The starting design is a 70-residue minibinder that lays its second and third helices against a largely helical face of a DRBM domain-containing protein from Stephania yunnanensis. Every structure and binding outcome described here is a computational prediction, not a measurement.

Target sequence, possibly one domain of the protein: MTMDETGVHKNLLQETAHRAGLNLPVYTTVRSSPDHLPVFTSTVELEDLKFNGAPAKTKKQAEKNAAMAAWAALKQRCSRWKVR

Starting binder: PPLSEEEKREFARRIARRIVEEAKGYSLRDWLALLIKAFEEDELIDEEVYLMALDFLMEAIKAAKAAEQQ

This is the structural model for those sequences.
């Protein structure tokens, strides 16, 4: 069972970046196993930070996982991203 | 009954004002973190209210920048 809380994290991440005047999120997806058993891992870059998502069976889910990781990281930061 | 557009805008304005006042001197990223946390924790803050509050935060930053150039 997936933890698809809403499925809106990718959309909200993009809308947030757009309205905050940041570069839009950029996804890079790599296939981490050969041929007939693909496992995809996506990294989303938001400004100067990169967030790695959990591996997935499809590229689309890998991107959603990366967006969830980015959103969670943004939520956790009441202090500066690297400093208090 | 669901909130009207005007009620959502007023709610968003209050959220943004609270963040600006309570986190004065914080970075945009810290303000975003506070807003995202509010969105995730308060059922009354839907996606529309969240995005309106973000717009109000950006407006506050622009106003502060303009005042510095005076």
């Amino acid at each position: 069972m997936t933890m698809d809380e809403t499925g809106v994290h990718k959309n909200l991440l993009q809308e947030t970046a757009h309205r905050a005047g940041l570069n839009l999120p950029v996804y890079t997806t790599v296939r981490s196993s050969p041929d007939h058993l693909p496992v995809f891992t996506s990294t989303v870059e938001l400004e100067d930070l990169k967030f790695n998502g959990a591996p997935a069976k499809t590229k689309k889910q890998a991107e959603k996982n990366a967006a969830m990781a980015a959103w969670a990281a943004l939520k956790q930061r009441c202090s500066r991203w690297k400093v208090r | 009954p669901p909130l009207s557009e005007e009620e959502k805008r007023e709610f968003a304005r209050r959220i943004a004002r609270r963040i600006v006042e309570e986190a004065k001197g914080y970075s945009l990223r810290d303000w975003l973190a506070l807003l995202i946390k509010a969105f995730e924790e308060d059922e009354l803050i839907d996606e529309e209210v969240y995005l309106m509050a973000l717009d109000f935060l950006m407006e506050a930053i622009k106003a502060a920048k303009a005042a510095e150039q005076q």

On binder helix 2, Ile36, Phe39 and Glu40 gather around target Trp71, while Asp30, Ala33, Leu34 and Lys37 lie along target Lys75 to Cys78. Binder Arg29 forms a salt bridge with target Asp48. Helix 3 covers target Leu12, Thr16, Arg19 and Ala20.

The first mutant combines p.Ala33Ser and p.Lys37Asn and is predicted to bind more tightly. Binder Ala33 simply rests on target Arg77; serine keeps that contact and hydrogen-bonds to the backbone of target Leu74, Lys75, Arg77 and Cys78. Binder Asn37 also bonds to the Lys75 backbone. Short polar side chains probably suit this spot because the target helix ends here, leaving backbone groups free. Their effects cannot be separated, and both edits pass into the current lead.

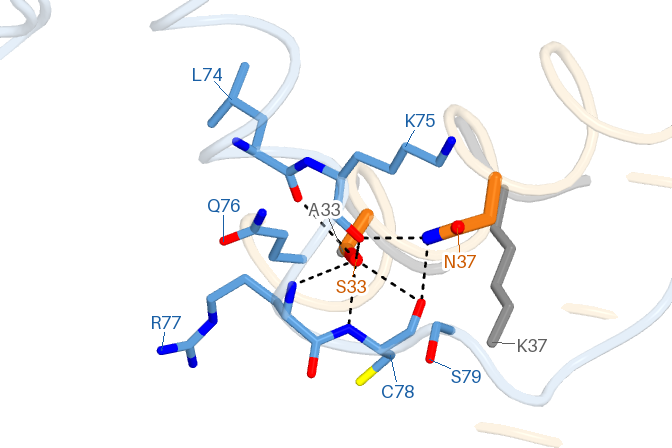
Edits p.Ala33Ser and p.Lys37Asn, with old side chains gray, new ones orange and target Leu74 to Ser79 blue. Each close-up shows one of several predicted models, with close polar atoms joined by dashes; the discussion ignores those that don't recur across predictions.

With p.Ile36Gln, predicted affinity decreases sharply. Binder Ile36 nestles against target Trp71, Leu74 and Lys75. Glutamine loses Lys75, and binder Ser33 and Asn37 give up some backbone bonding. A polar amide seems poorly suited to this hydrophobic patch.

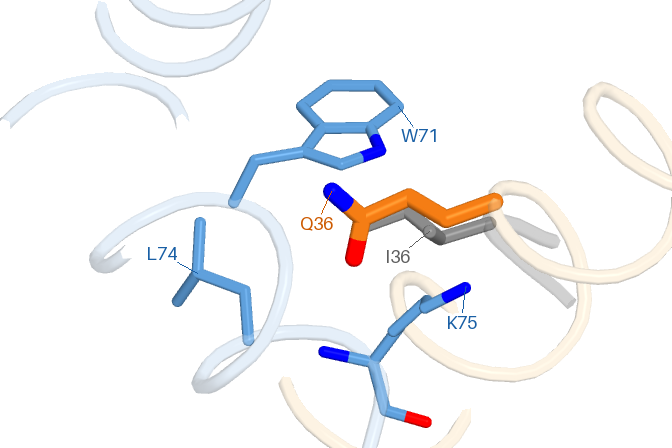
Edit p.Ile36Gln beside target Trp71, Leu74 and Lys75.

The pair p.Ile19Lys and p.Tyr26Phe is predicted to bind far worse. Neither original residue, in helix 1 and the following loop, touches the target steadily, and the mutant cannot be placed reliably. The contacts do not explain the loss.

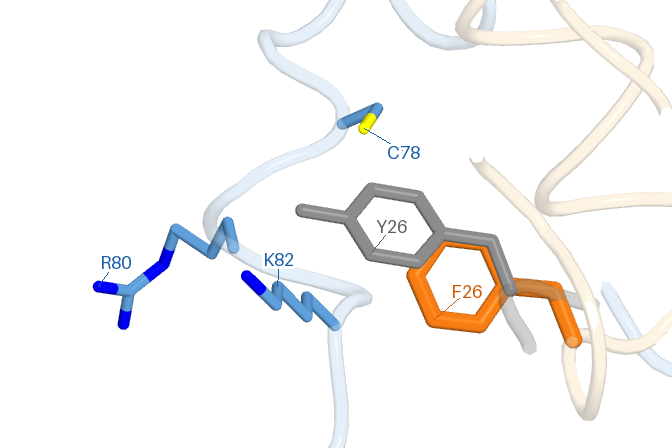
Edit p.Tyr26Phe with target Cys78, Arg80 and Lys82.

Combining p.Leu28Asn with p.Tyr50Thr is expected to reduce affinity greatly, and no dependable complex emerges. Binder Leu28 only grazes target Ala20, but binder Tyr50 lies against target Leu12 and Trp71 and hydrogen-bonds to Thr16. Threonine is probably too short to span these partners, though either edit could contribute.

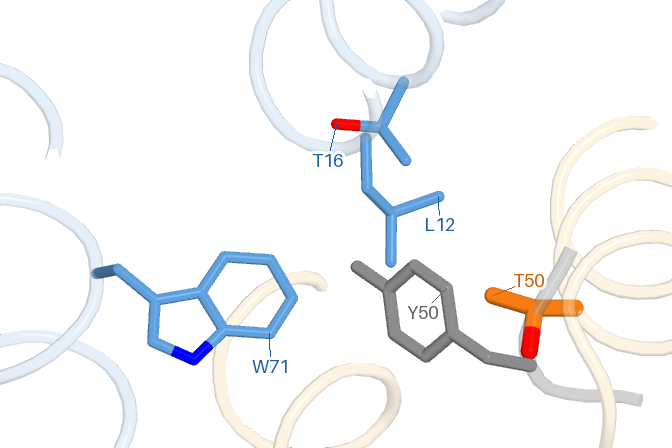
Edit p.Tyr50Thr with target Leu12, Thr16 and Trp71.

Under p.Ile36Val and p.Leu54Phe, the modelled interface deteriorates severely, leaving the binding geometry uncertain. Valine shortens the side chain facing target Trp71, while phenylalanine enlarges the one against target Thr16 and Arg19. Both remain hydrophobic, which suggests that shape matters at one or both sites.

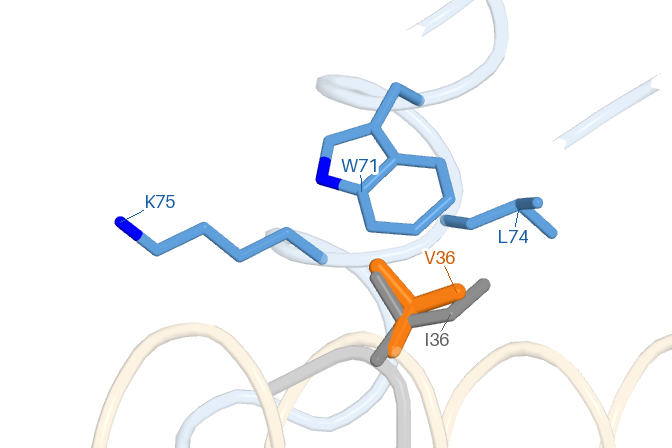
Edit p.Ile36Val near target Trp71, Leu74 and Lys75.

The mutant carrying p.Tyr50Val and p.Met58Leu is predicted to bind much more weakly and has no trustworthy placement. Valine lacks the ring that meets target Trp71 and the hydroxyl that can bond to target Thr16. Leucine may also fit target Ala20 less well than the flexible methionine does.

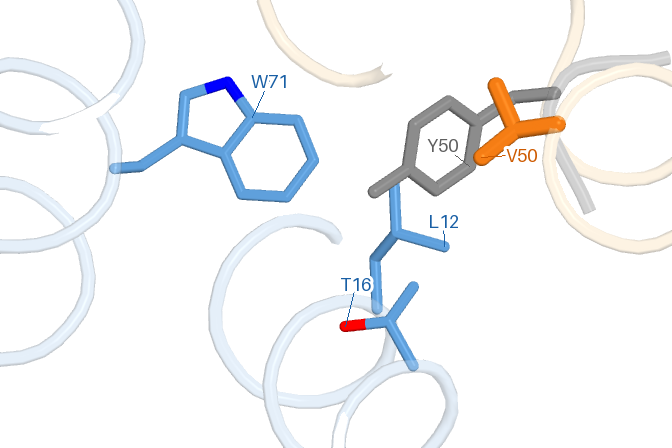
Edit p.Tyr50Val alongside target Leu12, Thr16 and Trp71.

Together, p.Glu22Lys and p.Glu43Met decrease predicted affinity. Neither glutamate has a steady target partner. Binder Lys22 now reaches target Trp81 and binder Met43 stays unengaged, but binder Phe39 loses its packing against target Leu12 and Trp71. That loss may outweigh the new contact.

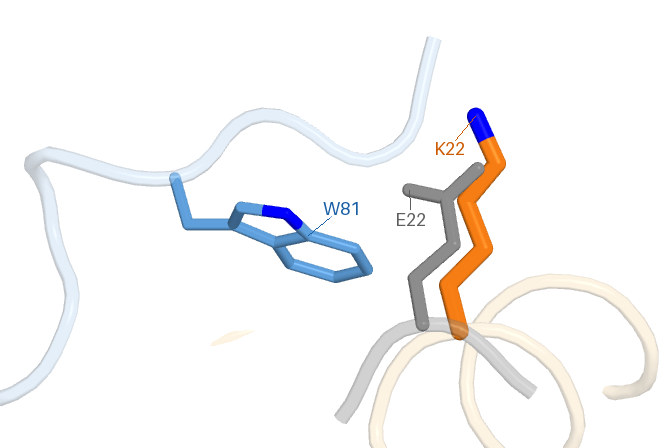
Edit p.Glu22Lys with target Trp81.

Next come p.Arg14Gln and p.Leu54Asn, and the mutant is predicted to bind far worse. Binder position 14 has no steady contact before or after. At position 54, packing against target Thr16 and Arg19 gives way to a hydrogen bond with the Thr16 backbone. The binder shifts, gaining contacts elsewhere while its Ser33 loses bonds to target Lys75 and Cys78. Leucine may help hold the helices in register.

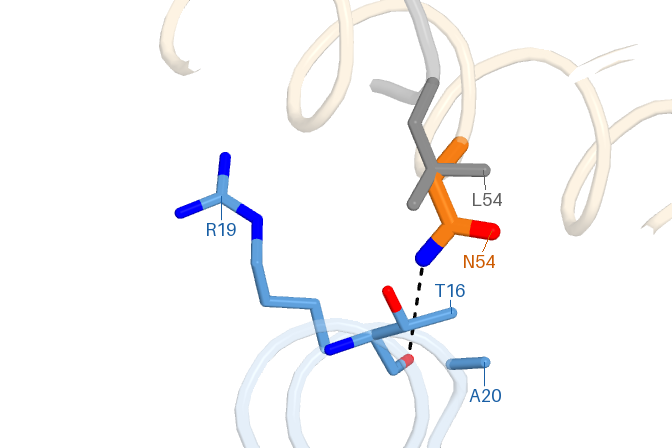
Edit p.Leu54Asn beside target Thr16, Arg19 and Ala20.

The single edit p.Leu51Gln leaves predicted affinity about the same. Leucine touches target Leu12 and Arg19; glutamine drops Leu12 but adds a hydrogen bond to Arg19. The trade appears even, and the current lead keeps leucine.

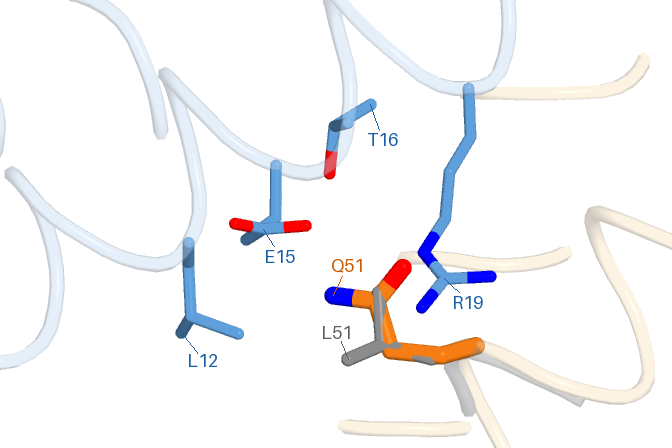
Edit p.Leu51Gln with target Leu12, Glu15, Thr16 and Arg19.

Introducing p.Glu40Arg and p.Leu54Glu is expected to reduce affinity markedly, with no convincing bound arrangement. In the current lead, Glu40 hydrogen-bonds to target Trp71 and lies against target Lys75. Arginine cannot accept that bond and would bring like charges together, while the other edit puts a charge into a packing position. Either could be responsible.

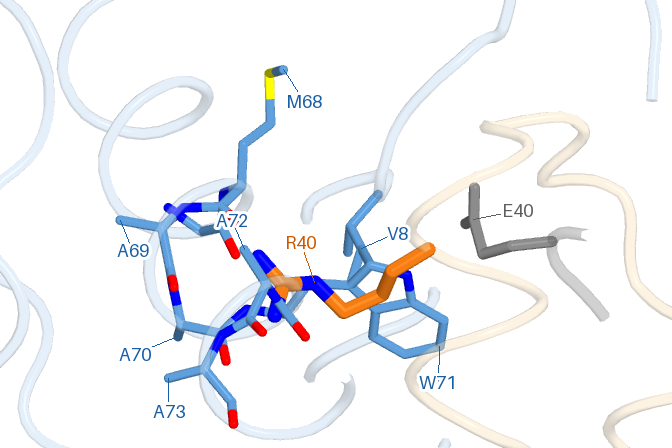
Edit p.Glu40Arg, laid onto the earlier design's pose, with target Val8 and Ala67 to Ala73.

With p.Arg29Ile alone, the binder is predicted to bind much more tightly. In the current lead, Arg29 no longer has its starting salt bridge and only brushes target Glu47, Leu49 and Arg77. Isoleucine settles against Arg77, plausibly replacing charge repulsion with packing along that arginine's aliphatic stem. Binder Glu40 gains packing against target Trp71 and binder Glu41 forms a salt bridge with target Lys75, although binder Ser33 loses its bond to the Lys75 backbone. This mutant becomes the current lead.

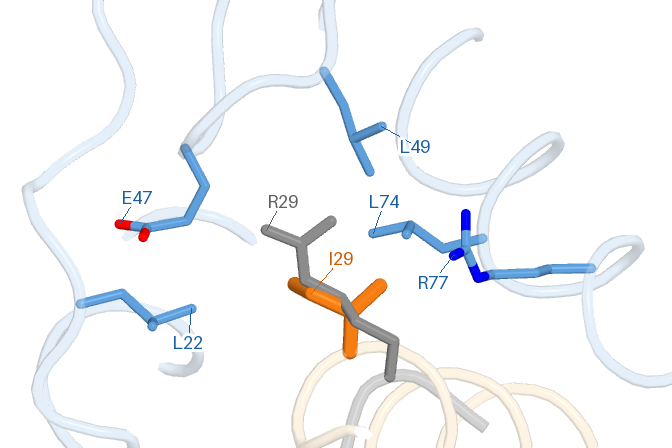
Edit p.Arg29Ile among target Leu22, Glu47, Leu49, Leu74 and Arg77.

After p.Leu28Lys and p.Met58Asn, the modelled interface deteriorates. Binder Lys28 turns a faint contact into packing against target Leu22 and a bond to the target Ala20 backbone. Binder Asn58 still touches Ala20 and adds a bond to the target Arg19 backbone. These hydrogen bonds may not repay the cost of taking polar groups out of water.

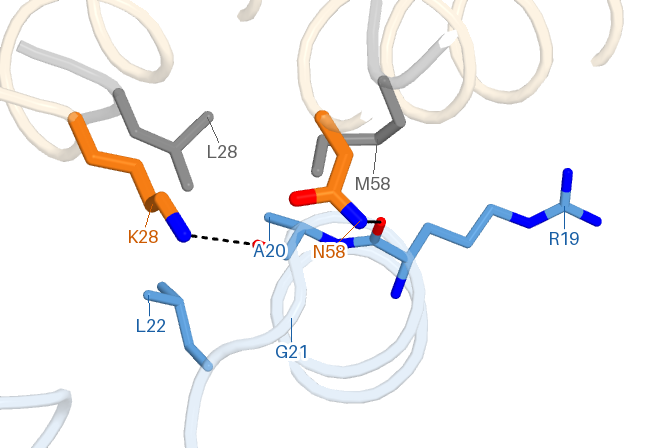
Edits p.Met58Asn and p.Leu28Lys with target Arg19 to Leu22.

Pairing p.Tyr26Met with p.Leu34Ile increases predicted affinity. Binder Met26 lightly touches target Cys78 and Trp81, where tyrosine has no steady contact, and position 34 switches from Cys78 to Trp81. Binder Ile19 now meets target Val83, and binder Asn37 hydrogen-bonds to target Lys82. Closer engagement of the target's terminal loop is a likely reason, and both edits join the current lead.

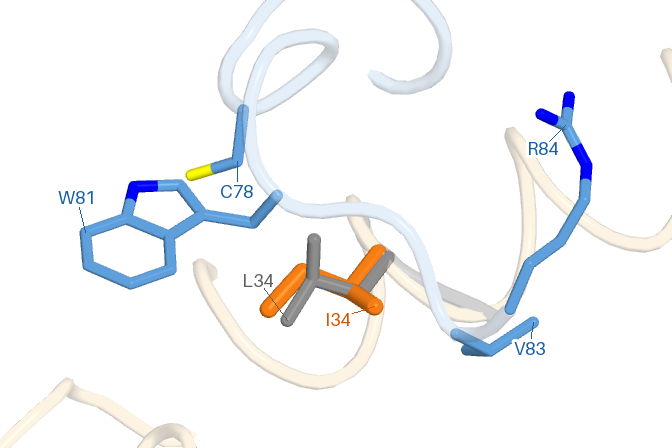
Edit p.Leu34Ile near target Cys78, Trp81, Val83 and Arg84.

A mutant with p.Glu22Met and p.Phe39Trp is predicted to bind more weakly. Methionine extends a marginal contact with target Trp81 into packing across Trp81, Lys82 and Val83, and tryptophan keeps phenylalanine's partners, target Leu12 and Trp71. However, binder Glu40 loses packing against Trp71, and binder Glu41 loses its salt bridge with target Lys75. The larger ring may displace this part of helix 2.

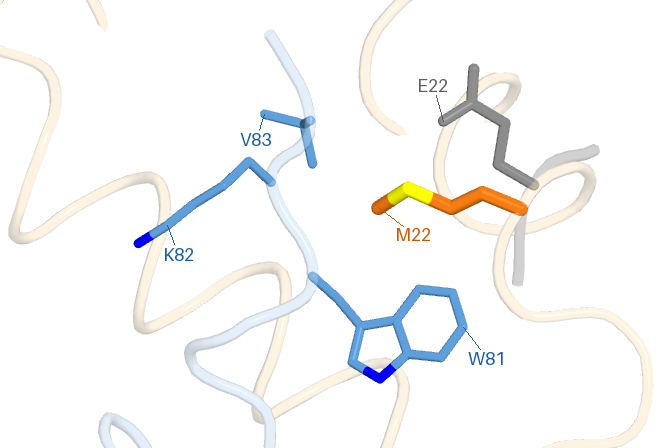
Edit p.Glu22Met with target Trp81, Lys82 and Val83.

For p.Ile19Val, the modelled interface is essentially as good as before. The shorter side chain only skims target Val83, suggesting that isoleucine's fuller contact contributes little. The edit is not kept.

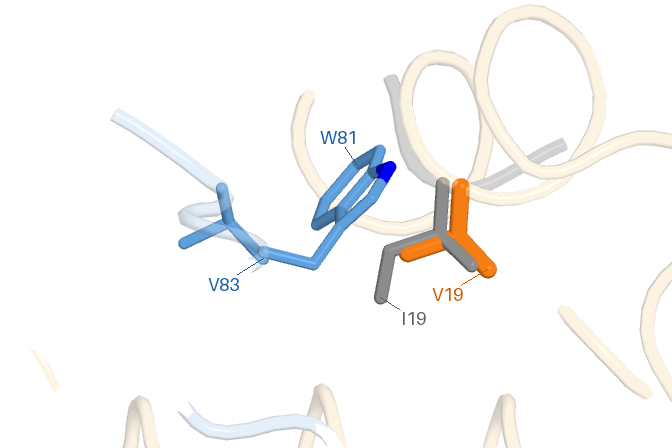
Edit p.Ile19Val beside target Trp81 and Val83.

The combination of p.Ile29Val and p.Glu47Asp is predicted to bind worse. Binder Val29 still meets target Arg77, but binder Asp47 loses the glutamate's contact with target Leu12. Each edit removes a carbon, so reduced reach at either site could account for the result.

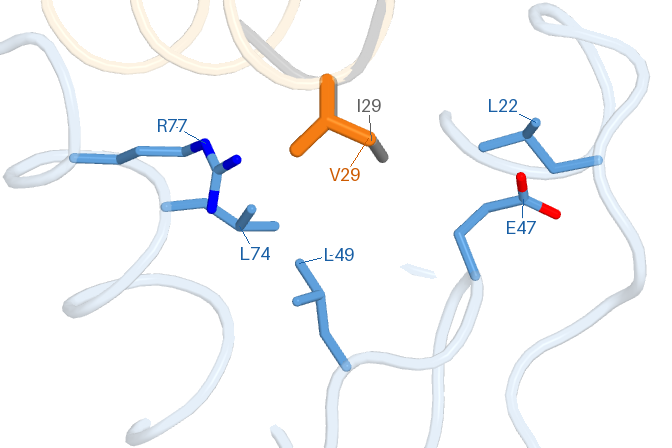
Edit p.Ile29Val among target Leu22, Glu47, Leu49, Leu74 and Arg77.

With p.Asp30Glu, predicted affinity holds roughly steady. Glutamate stays against target Cys78 but loses the salt bridge with target Arg77, and binder Ser33 stops packing there too. That bridge appears dispensable, and the current lead is unchanged.

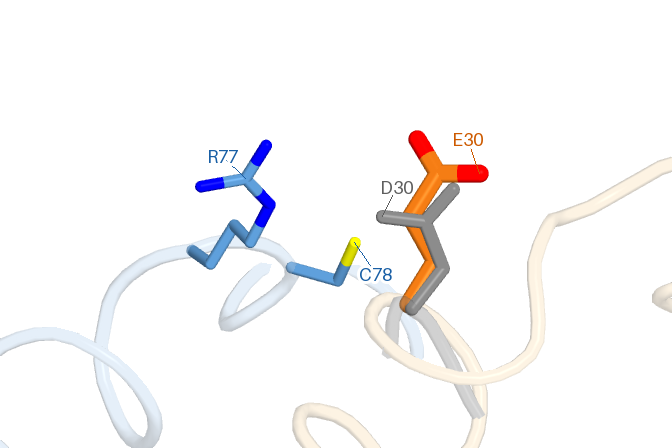
Edit p.Asp30Glu with target Arg77 and Cys78.

The best design overall carries p.Tyr26Met, p.Arg29Ile, p.Ala33Ser, p.Leu34Ile and p.Lys37Asn. Its interface is modelled with confidence, and it is predicted to bind far better than the start.

Final binder: PPLSEEEKREFARRIARRIVEEAKGMSLIDWLSILINAFEEDELIDEEVYLMALDFLMEAIKAAKAAEQQ

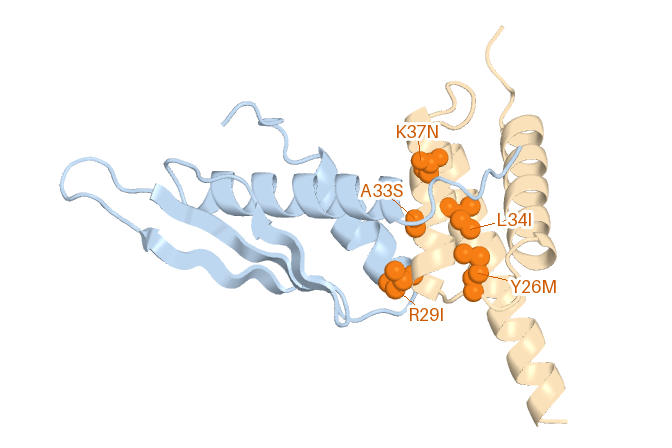
The whole final complex, with the target pale blue, the binder pale orange and side chains that differ from the start as orange spheres.

Against this target, the predictions favor a closely fitted hydrophobic center: binder Ile36, Phe39 and Tyr50 around target Trp71, and binder Leu54 against target Thr16 and Arg19. Isoleucine at binder position 29, facing target Arg77, is the clearest individual gain. Around this center, they favor short hydrogen-bonding side chains at binder positions 33 and 37, glutamates at 40 and 41 near target Lys75, and binder Met26 with Ile34 beside target Trp81. Much of this evidence comes from paired edits. Binder positions 19, 30 and 51 tolerate the substitutions tried.

The predictions argue against polar replacements at binder positions 36 and 54, small side chains at 50, and extra bulk at 39 or 54, although only the polar change at 36 is tested alone. New peripheral contacts are not expected to help when they come at the expense of the packing around target Trp71.